# Nanobody variants against a primosomal protein N C-terminal domain

The target was the primosomal protein N C-terminal domain-containing protein from an Acidobacteriota bacterium.

Target sequence: MHYPPSTALANVIAQHAKLEEAARVATEIGKFLERLDAPEQRIKVLGPTPAPLARIEGRYRIQFLLKSISRARLHEVLRRLADECDRQGIPPQSVMIDMDPVSIM

Starting binder, a nanobody numbered sequentially along its chain: QVQLVESGGGLVQVGGSLRLSCVVSGSISDINYIGWYRQAPGKRREMVADILGGGFTIYAGSVKGRFTISRDNAKKTSYLQMNNVKPEDTGVYYCRLNLERDYWGQGTQVTVSS

Computed backbone of the complex, before any changes:
């Protein structure tokens, strides 16, 4: 079994002070990720779920966790996700993206 | 023709801070897709941080909370602020601009000493 060093993880969190806006951002992220849930992409998507700390500093947080055996492919997927969020007019403070997070928050 | 030049590397004590710069020159209008990578002796080059269109950022977990990537499009310059550095941060730091092809700088050495 290969834990963190041999399996790449990414934490993607939709966040906003208003629940409906956090949910809207999460919906857009989810739509993008559905297009990537093909076998040849080799990306496993978990979520959306309320993040372990569902509200931090008055912000609602909805989490996706992405897993891949290819760190490079996961990084490229995250870059494409960020580009899509930008095209949708989603501000960067509404989306947190971490590769190989130290903690899943 | 596009050129990337890193600077700001050097010797820094464990727990210290260092700021790297990457100046991009040539026939380009912006640096919306620029990132930082590093390579330690005997290891693969690894992603450190990206800054993308709209200001979205991606960090490697090993540097999140300690490093901050930024850019100044008017100066065509990206910065990597390195705080609370660790011995593991030792390596050659490269900037990368991803356009129609990848452009890489020559790199700047960062050495973290105890």
């Amino acid at each position: 079994m290969h834990y963190p060093p041999s399996t790449a993880l990414a934490n993607v969190i939709a966040q906003h002070a208003k629940l409906e806006e956090a949910a809207r951002v999460a919906t857009e992220i989810g739509k993008f990720l559905e297009r990537l849930d093909a076998p040849e992409q080799r990306i496993k998507v978990l979520g959306p779920t309320p993040a372990p700390l569902a509200r931090i500093e008055g912000r609602y947080r909805i989490q996706f966790l992405l897993k891949s055996i290819s760190r490079a492919r996961l990084h490229e997927v995250l870059r494409r996700l960020a580009d899509e969020c930008d095209r949708q007019g989603i501000p960067p403070q509404s989306v947190m993206i971490d590769m190989d997070p130290v903690s899943i928050m | 023709q596009v050129q990337l030049v890193e600077s700001g590397g050097g010797l820094v004590q464990v727990g210290g801070s260092l700021r790297l710069s990457c100046v991009v020159s040539g026939s380009i209008s912006d640096i919306n897709y620029i990132g930082w990578y590093r390579q330690a002796p005997g290891k693969r080059r690894e992603m450190v941080a990206d800054i993308l269109g709209g200001g979205f950022t991606i960090y490697a977990g090993s540097v999140k909370g300690r490093f901050t990537i930024s850019r100044d499009n008017a100066k065509k310059t990206s910065y990597l602020q390195m705080n609370n550095v660790k011995p593991e941060d030792t390596g050659v730091y490269y900037c990368r601009l991803n356009l129609e092809r990848d452009y890489w700088g020559q790199g700047t050495q960062v050495t973290v000493s105890s």

Every structure and binding effect reported here was computed; none was measured.

## Asn98→Ser

This variant carried one mutation, Asn98→Ser in the binder's CDR3, and was predicted to be strongly deleterious. The starting design remained the incumbent. Asn98 had made only a light contact with the target's Arg79, and the model could not place Ser98 reliably. So slight a contact does not explain so large a predicted loss.

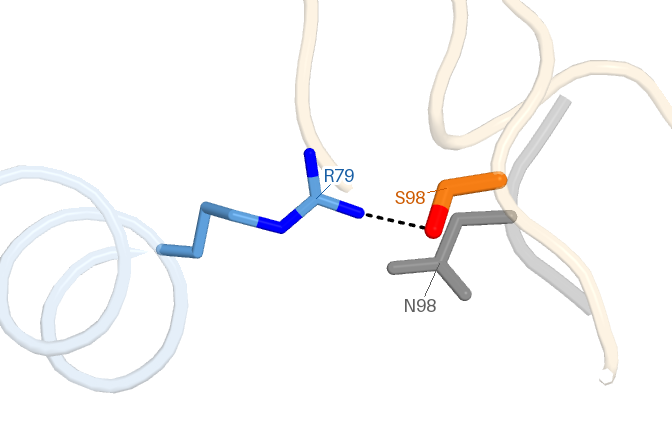
Close-up of Asn98→Ser, with the old side chain in gray, the new one in orange and the target's Arg79 in blue. These views use one predicted model apiece and draw its polar contacts as dashes; the text follows the consensus of the predictions, so the two can differ.

## Tyr33→Asp, Phe56→Tyr, Asn98→Pro

Three mutations came together here: Tyr33→Asp in CDR1, Phe56→Tyr in CDR2 and Asn98→Pro in CDR3. The variant scored below the incumbent, which was kept. On paper, two of the changes added contacts. Asp33 formed a salt bridge with the target's Arg79, where Tyr33 had only brushed Arg79 and Asp83. Tyr56 kept Phe56's packing against Ala82, Cys85, Asp86, Pro91, Pro92 and Val95 of the target, and added hydrogen bonds to the backbone of Asp86 and Ile90. Pro98, by contrast, lost the light touch on Arg79. Position 98 may be where the cost arose, but this variant cannot separate the three.

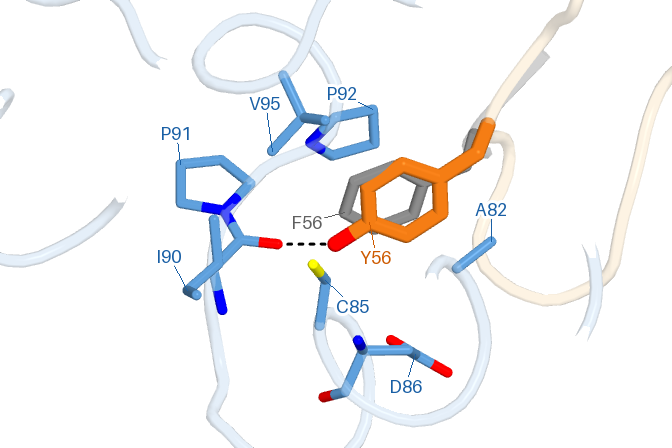
Close-up of Phe56→Tyr with the target's Ala82, Cys85, Asp86, Ile90, Pro91, Pro92 and Val95.

## Gly53→Ser, Thr57→Tyr

Both mutations, Gly53→Ser and Thr57→Tyr, lay in CDR2. Predicted binding was far weaker than the incumbent's, so the starting design was retained. Gly53 had grazed the target's Asp86; Ser53 instead packed against Asp83 and hydrogen-bonded to it. Tyr57 touched Ile97 as lightly as Thr57 had. The contacts therefore leave the large predicted loss unexplained, and neither mutation can be singled out.

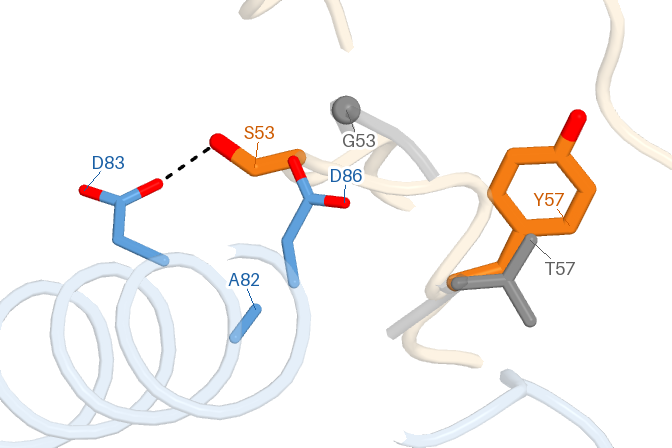
Close-up of Gly53→Ser and Thr57→Tyr with the target's Ala82, Asp83 and Asp86.

## Tyr33→Asn, Gly53→Tyr, Phe56→Tyr

This variant combined Tyr33→Asn in CDR1 with Gly53→Tyr and Phe56→Tyr in CDR2. It was expected to be a much weaker binder than the incumbent, which stood. None of the three new side chains could be positioned with confidence, so their contacts cannot be compared with the old ones. What was put at risk is clearer: Phe56 had covered a broad patch of the target from Ala82 to Val95. A bulky Tyr53 beside it may have been hard to accommodate, though that is only an inference.

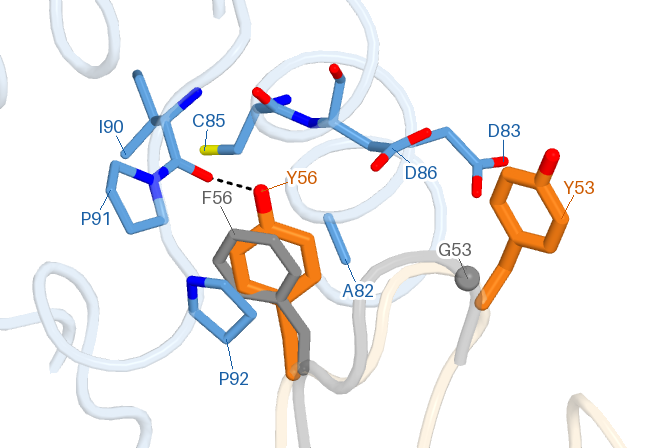
Close-up of Phe56→Tyr and Gly53→Tyr with the target's Ala82, Asp83, Cys85, Asp86, Ile90, Pro91 and Pro92.

## Tyr33→His

A single CDR1 mutation, Tyr33→His, was predicted to be beneficial, and the His33 design became the incumbent. Tyr33 had rested lightly near the target's Arg79 and Asp83. His33 made a hydrogen bond to Asp83 instead. Because nothing else was mutated, the predicted gain belongs to this change. A likely reason is that histidine, polar and able to carry positive charge, suits an acidic neighbor.

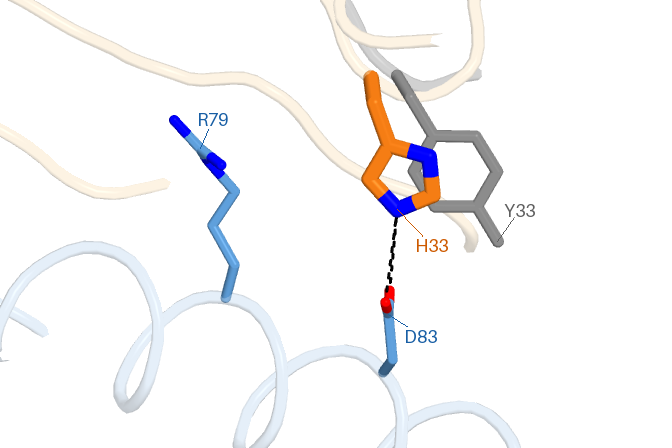
Close-up of Tyr33→His with the target's Arg79 and Asp83.

## Gly53→Arg, Phe56→Tyr

Two CDR2 mutations, Gly53→Arg and Phe56→Tyr, were added to the His33 design. Together they were predicted to destabilize the complex, and the incumbent was unchanged. Arg53 gained a salt bridge with the target's Asp83, and Tyr56 gained hydrogen bonds to the backbone of Cys85, Asp86 and Ile90. Tyr56 no longer packed against Ile90 or Pro91, however. Elsewhere, the binder's Met47 lost its packing on His75, and the backbone of Gly54 lost a hydrogen bond to Asp86. These losses may have outweighed the new polar contacts.

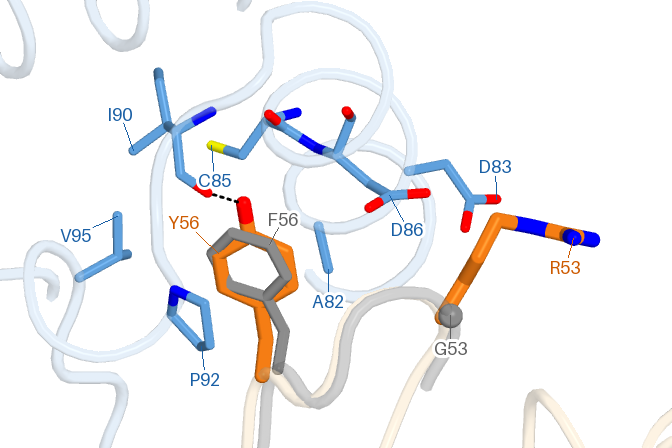
Close-up of Phe56→Tyr and Gly53→Arg with the target's Ala82, Asp83, Cys85, Asp86, Ile90, Pro92 and Val95.

## Phe56→Leu

Phe56→Leu, tested alone in CDR2, scored far below the incumbent, and the His33 design was kept. Phe56 had packed against Ala82, Cys85, Asp86, Ile90, Pro91, Pro92 and Val95 of the target. Leu56 held only Ala82 and Val95 from that set and added Ile97. The binder's Tyr59 also lost a backbone hydrogen bond with Ile97, and Lys64 lost its packing on Met96. The simplest inference is that leucine, smaller and without an aromatic ring, covers too little of this patch.

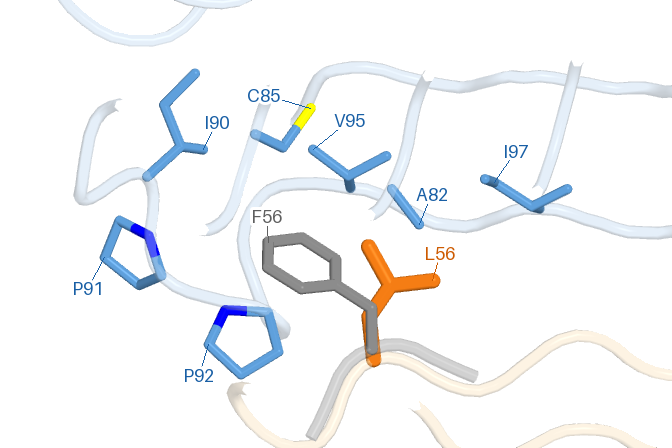
Close-up of Phe56→Leu with the target's Ala82, Cys85, Ile90, Pro91, Pro92, Val95 and Ile97.

## Ile28→Val, Gly53→Arg, Phe56→Tyr

The mutations were Ile28→Val in CDR1 with Gly53→Arg and Phe56→Tyr in CDR2. This variant was predicted to be a weaker binder than the incumbent, which held its place. It repeated the earlier Arg53 and Tyr56 pair with one addition. Neither Ile28 nor Val28 settled against the target, and the other two residues behaved as before: Arg53 bridged to Asp83, while Tyr56 bonded to the backbone of Cys85, Asp86 and Ile90. Trimming residue 28 did not rescue the pair.

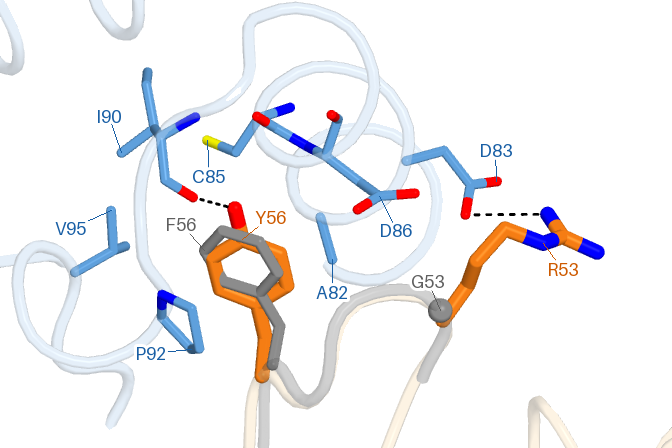
Close-up of Phe56→Tyr and Gly53→Arg with the target's Ala82, Asp83, Cys85, Asp86, Ile90, Pro92 and Val95.

## Phe56→Tyr, Thr57→Arg, Tyr59→Gly

Three CDR2 mutations, Phe56→Tyr, Thr57→Arg and Tyr59→Gly, gave predicted binding weaker than the incumbent's, and nothing was carried forward. Tyr56 kept most of Phe56's packing and gained hydrogen bonds to the backbone of Cys85, Asp86 and Ile90. Arg57 touched Ile97 as slightly as Thr57 had, and Gly59 preserved the backbone hydrogen bonds with Ile97 and Met99. The losses fell elsewhere: His33 no longer hydrogen-bonded to Asp83, nor did the backbone of Gly54 to Asp86. Losing those links to acidic residues may account for the lower score.

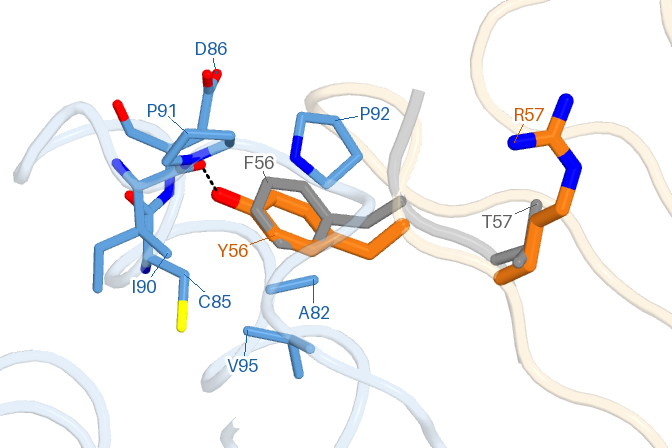
Close-up of Phe56→Tyr and Thr57→Arg with the target's Ala82, Cys85, Asp86, Ile90, Pro91, Pro92 and Val95.

## Thr57→Arg, Tyr59→Gly

With Phe56 left in place, the pair Thr57→Arg and Tyr59→Gly was predicted to stabilize the complex relative to the His33 design, and it became the incumbent. Set against the preceding variant, this isolates Phe56→Tyr as costly in that setting. The direct contacts hardly moved: residue 57 still grazed the target's Ile97, and residue 59 still bonded through its backbone to Ile97 and Met99. The binder's Ile58 gained packing on His75. Such small changes do not fully explain the predicted gain, nor do they divide it between Arg57 and Gly59.

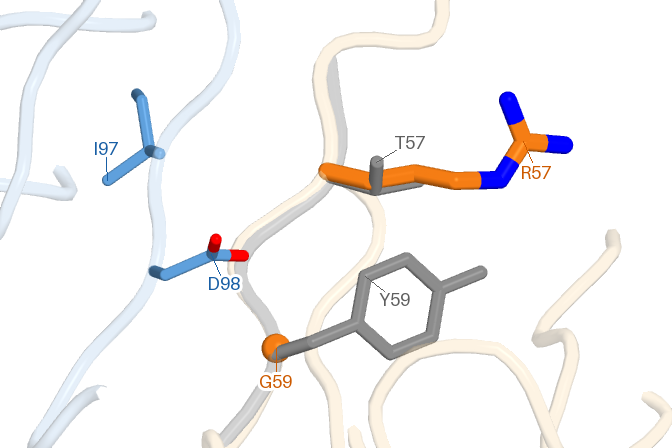
Close-up of Tyr59→Gly and Thr57→Arg with the target's Ile97 and Asp98.

## Ile31→Leu, His33→Glu, Phe56→Tyr

Ile31→Leu and His33→Glu in CDR1 were joined by Phe56→Tyr in CDR2. The variant scored above the incumbent and replaced it. Residue 31 had no steady contact with the target before or after. Glu33 gave up the hydrogen bond to Asp83 but formed one to His75, packed against Arg79 and made a salt bridge with it. Tyr56 packed against Ala82, Cys85, Asp86, Pro92 and Val95 while bonding to the backbone of Cys85, Asp86 and Ile90. Opposite charges at Glu33 and Arg79 offer a plausible reason for the gain, but the three mutations were not separated. Tyrosine at 56, costly beside His33, was at least compatible with improvement here.

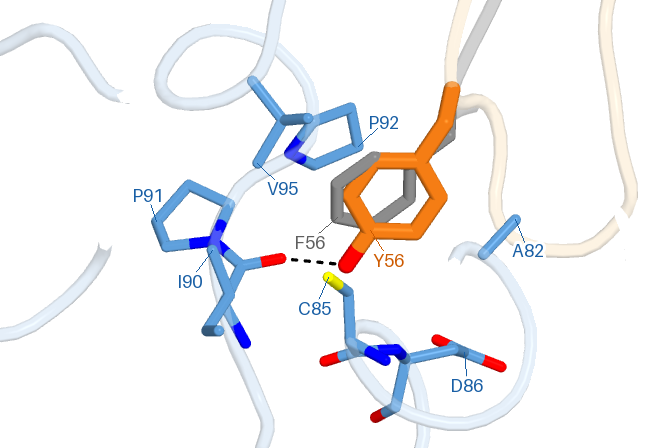
Close-up of Phe56→Tyr with the target's Ala82, Cys85, Asp86, Ile90, Pro91, Pro92 and Val95.

## Tyr56→His, Arg96→Asp

Tyr56→His in CDR2 and Arg96→Asp in CDR3 were together predicted to be deleterious, so the Glu33 and Tyr56 design remained the incumbent. His56 lost the packing on Val95 and kept just one of three backbone partners, Ile90. Arg96 had sat near the target's Arg79, a pairing of like charges; Asp96 made no lasting contact. Glu33 also lost its hydrogen bond to His75 and its packing on Arg79, and now lay near the like-charged Asp83. The weakened contacts at 33 and 56 probably outweighed any relief from removing Arg96.

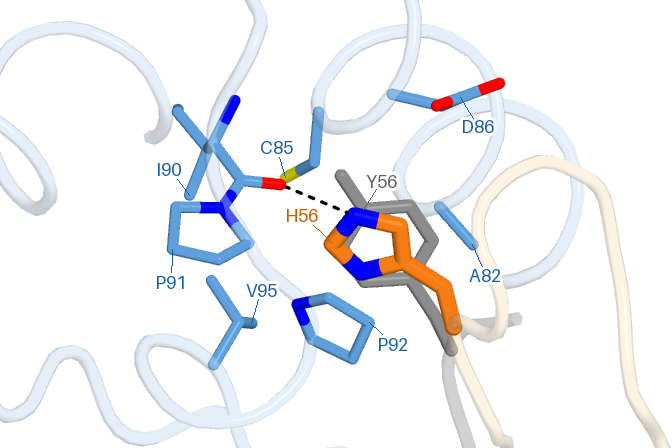
Close-up of Tyr56→His with the target's Ala82, Cys85, Asp86, Ile90, Pro91, Pro92 and Val95.

## Tyr56→Leu

On its own, the CDR2 mutation Tyr56→Leu was predicted to weaken binding, and the incumbent stayed. Leu56 still packed against the target's Ala82, Cys85 and Val95 and reached Ile97, but it lost Asp86, Pro92 and every hydrogen bond to the backbone of Cys85, Asp86 and Ile90. The binder's Arg57 also lost its backbone hydrogen bond with Ile97. As with Phe56→Leu, the likely cost was an aromatic ring's broader coverage, here with tyrosine's polar contacts as well.

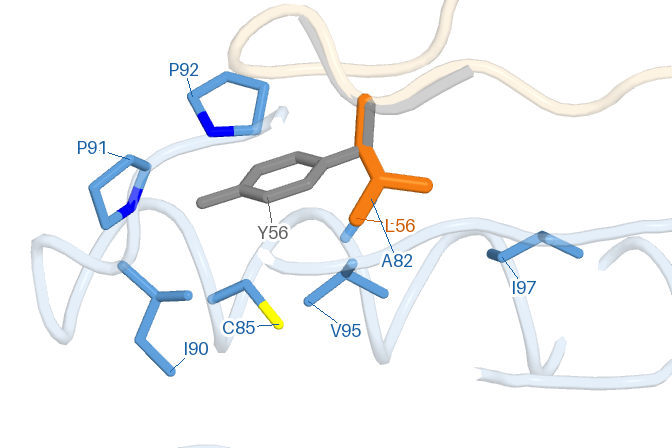
Close-up of Tyr56→Leu with the target's Ala82, Cys85, Ile90, Pro91, Pro92, Val95 and Ile97.

## Asp50→Tyr, Tyr56→His

Asp50→Tyr and Tyr56→His, both in CDR2, made a variant expected to bind far more weakly than the incumbent, which was retained. Asp50 had hydrogen-bonded to the target's His75; Tyr50 packed on His75 and Arg79 instead. His56 again kept only the Ile90 backbone bond. Glu33 lost its bond to His75, and Leu52 its packing on Leu78. Replacing a small acid with a large, uncharged ring beside basic Arg79 may have disturbed this corner, though His56 shares the blame.

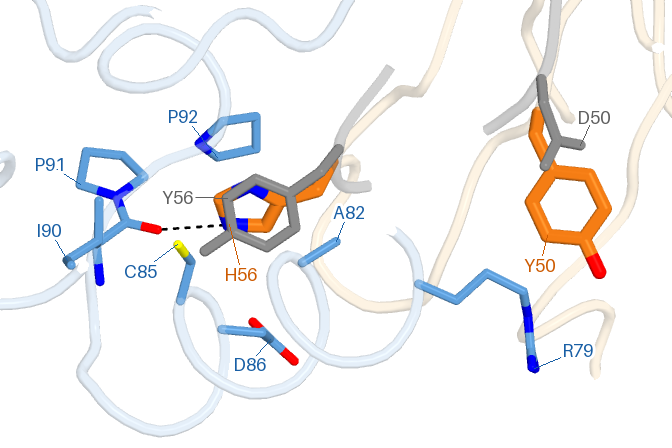
Close-up of Tyr56→His and Asp50→Tyr with the target's Arg79, Ala82, Cys85, Asp86, Ile90, Pro91 and Pro92.

## Asp50→Leu, Gly53→Met, Gly59→Tyr

Asp50→Leu, Gly53→Met and Gly59→Tyr, all in CDR2, were jointly predicted to be strongly deleterious. The incumbent was not displaced. Leu50 lost the hydrogen bond to the target's His75, as a nonpolar side chain must, and found no steady contact in its place. Met53 did not settle on the target either. Tyr59 kept the backbone bonds with Ile97 and Met99, so their loss was not the problem. Glu33's bond to His75 disappeared too.

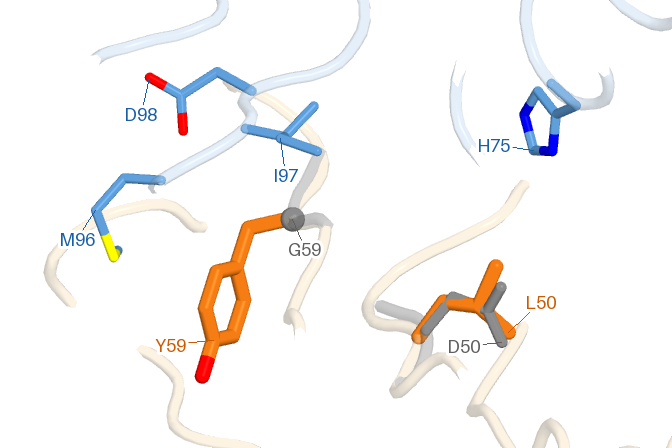
Close-up of Gly59→Tyr and Asp50→Leu with the target's His75, Met96, Ile97 and Asp98.

## Leu52→Val, Arg57→Gln, Gly59→Asp

Another CDR2 trio, Leu52→Val, Arg57→Gln and Gly59→Asp, was predicted to destabilize the complex severely, leaving the incumbent in place. The shorter Val52 lost Leu78 but still packed on the target's Arg79 and Ala82. Gln57 lost the backbone hydrogen bond with Ile97. Asp59 kept its own backbone bonds but lay near the target's Asp98, where like charges would be expected to repel. Glu33 lost its bond to His75 and its packing on Arg79. The shares of the three mutations remain unresolved.

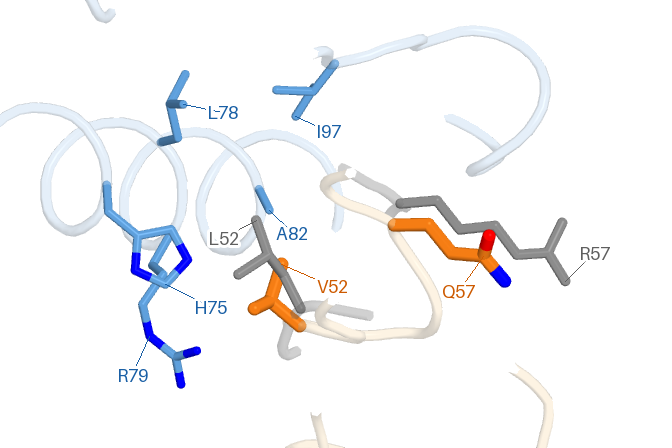
Close-up of Leu52→Val and Arg57→Gln with the target's His75, Leu78, Arg79, Ala82 and Ile97.

## Leu52→Arg, Gly54→Met, Ile58→Leu

The mutations Leu52→Arg, Gly54→Met and Ile58→Leu again fell in CDR2. This variant scored far below the incumbent, which was kept. No reliable placement emerged for any of the three new residues. Before the change, Leu52 had packed on the target's Leu78, Arg79 and Ala82, and Ile58 on Leu78, Ile97 and Met99, while Gly54 lay lightly against Asp86 and Pro92. Putting a positive charge at 52, beside Arg79 and nonpolar neighbors, is a plausible source of trouble, but the combination hides each mutation's share.

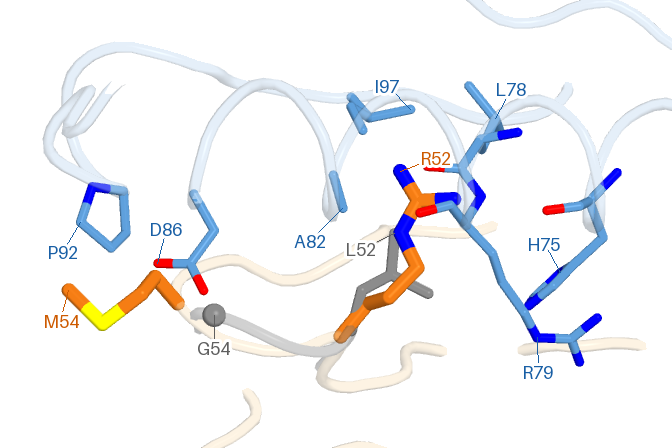
Close-up of Leu52→Arg and Gly54→Met, with the variant laid onto the earlier design's pose and the target's His75, Leu78, Arg79, Ala82, Asp86, Pro92 and Ile97.

## The overall best design

The best design was the one carrying Leu31, Glu33, Tyr56, Arg57 and Gly59. It was predicted to be a far stronger binder than the starting nanobody, and its interface was modelled with confidence.

Final binder sequence: QVQLVESGGGLVQVGGSLRLSCVVSGSISDLNEIGWYRQAPGKRREMVADILGGGYRIGAGSVKGRFTISRDNAKKTSYLQMNNVKPEDTGVYYCRLNLERDYWGQGTQVTVSS

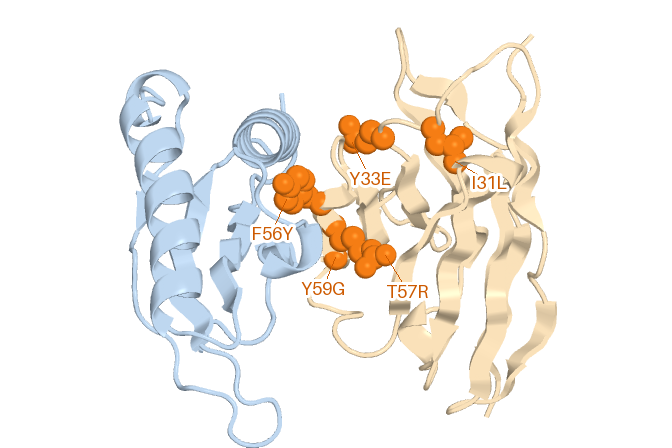
The whole final complex, with the target in pale blue, the binder in pale orange and the side chains that differ from the start as orange spheres.

## What this target wants from a binder

The predictions favored a broad aromatic side chain at binder position 56, lying over the target's Ala82, Cys85, Asp86, Pro92 and Val95. Leucine lost ground there both times it was tested alone, and histidine appeared only in losing combinations. The choice between phenylalanine and tyrosine depended on context: tyrosine was costly beside His33 but present in the best design beside Glu33.

Position 33 favored a polar side chain matched to its charged surroundings. His33 helped on its own by reaching Asp83; Glu33, facing Arg79 and His75, came with a further gain shared by two other mutations. Charge matching was no guarantee, since Asp33 also paired with Arg79 in a variant that lost.

At position 50, the evidence leaned toward keeping the acid that bonds to His75. Positions 52 and 58 appeared to want nonpolar side chains, leucine and isoleucine, against Leu78 and its neighbors. Replacements at all three were tested only in combinations, so this advice is tentative.

Along the target's strand residues Ile97 and Met99, backbone hydrogen bonding mattered more visibly than side-chain bulk. Gly59 served well alongside Arg57, while Tyr59 and Asp59 returned only in losing groups. The unmutated Gly61 bonded to Met99 in the same way, and Lys64, also never varied, paired with Asp98.

What to avoid follows with similar caution. Every replacement of Gly53 accompanied a loss, even when it gained contact with Asp83, so glycine looks safest there. Asn98 is best left alone, because serine by itself was strongly unfavorable for reasons the contacts do not show. More generally, the predictions warn against judging a mutation by one new hydrogen bond or salt bridge: several variants gained one and still scored lower.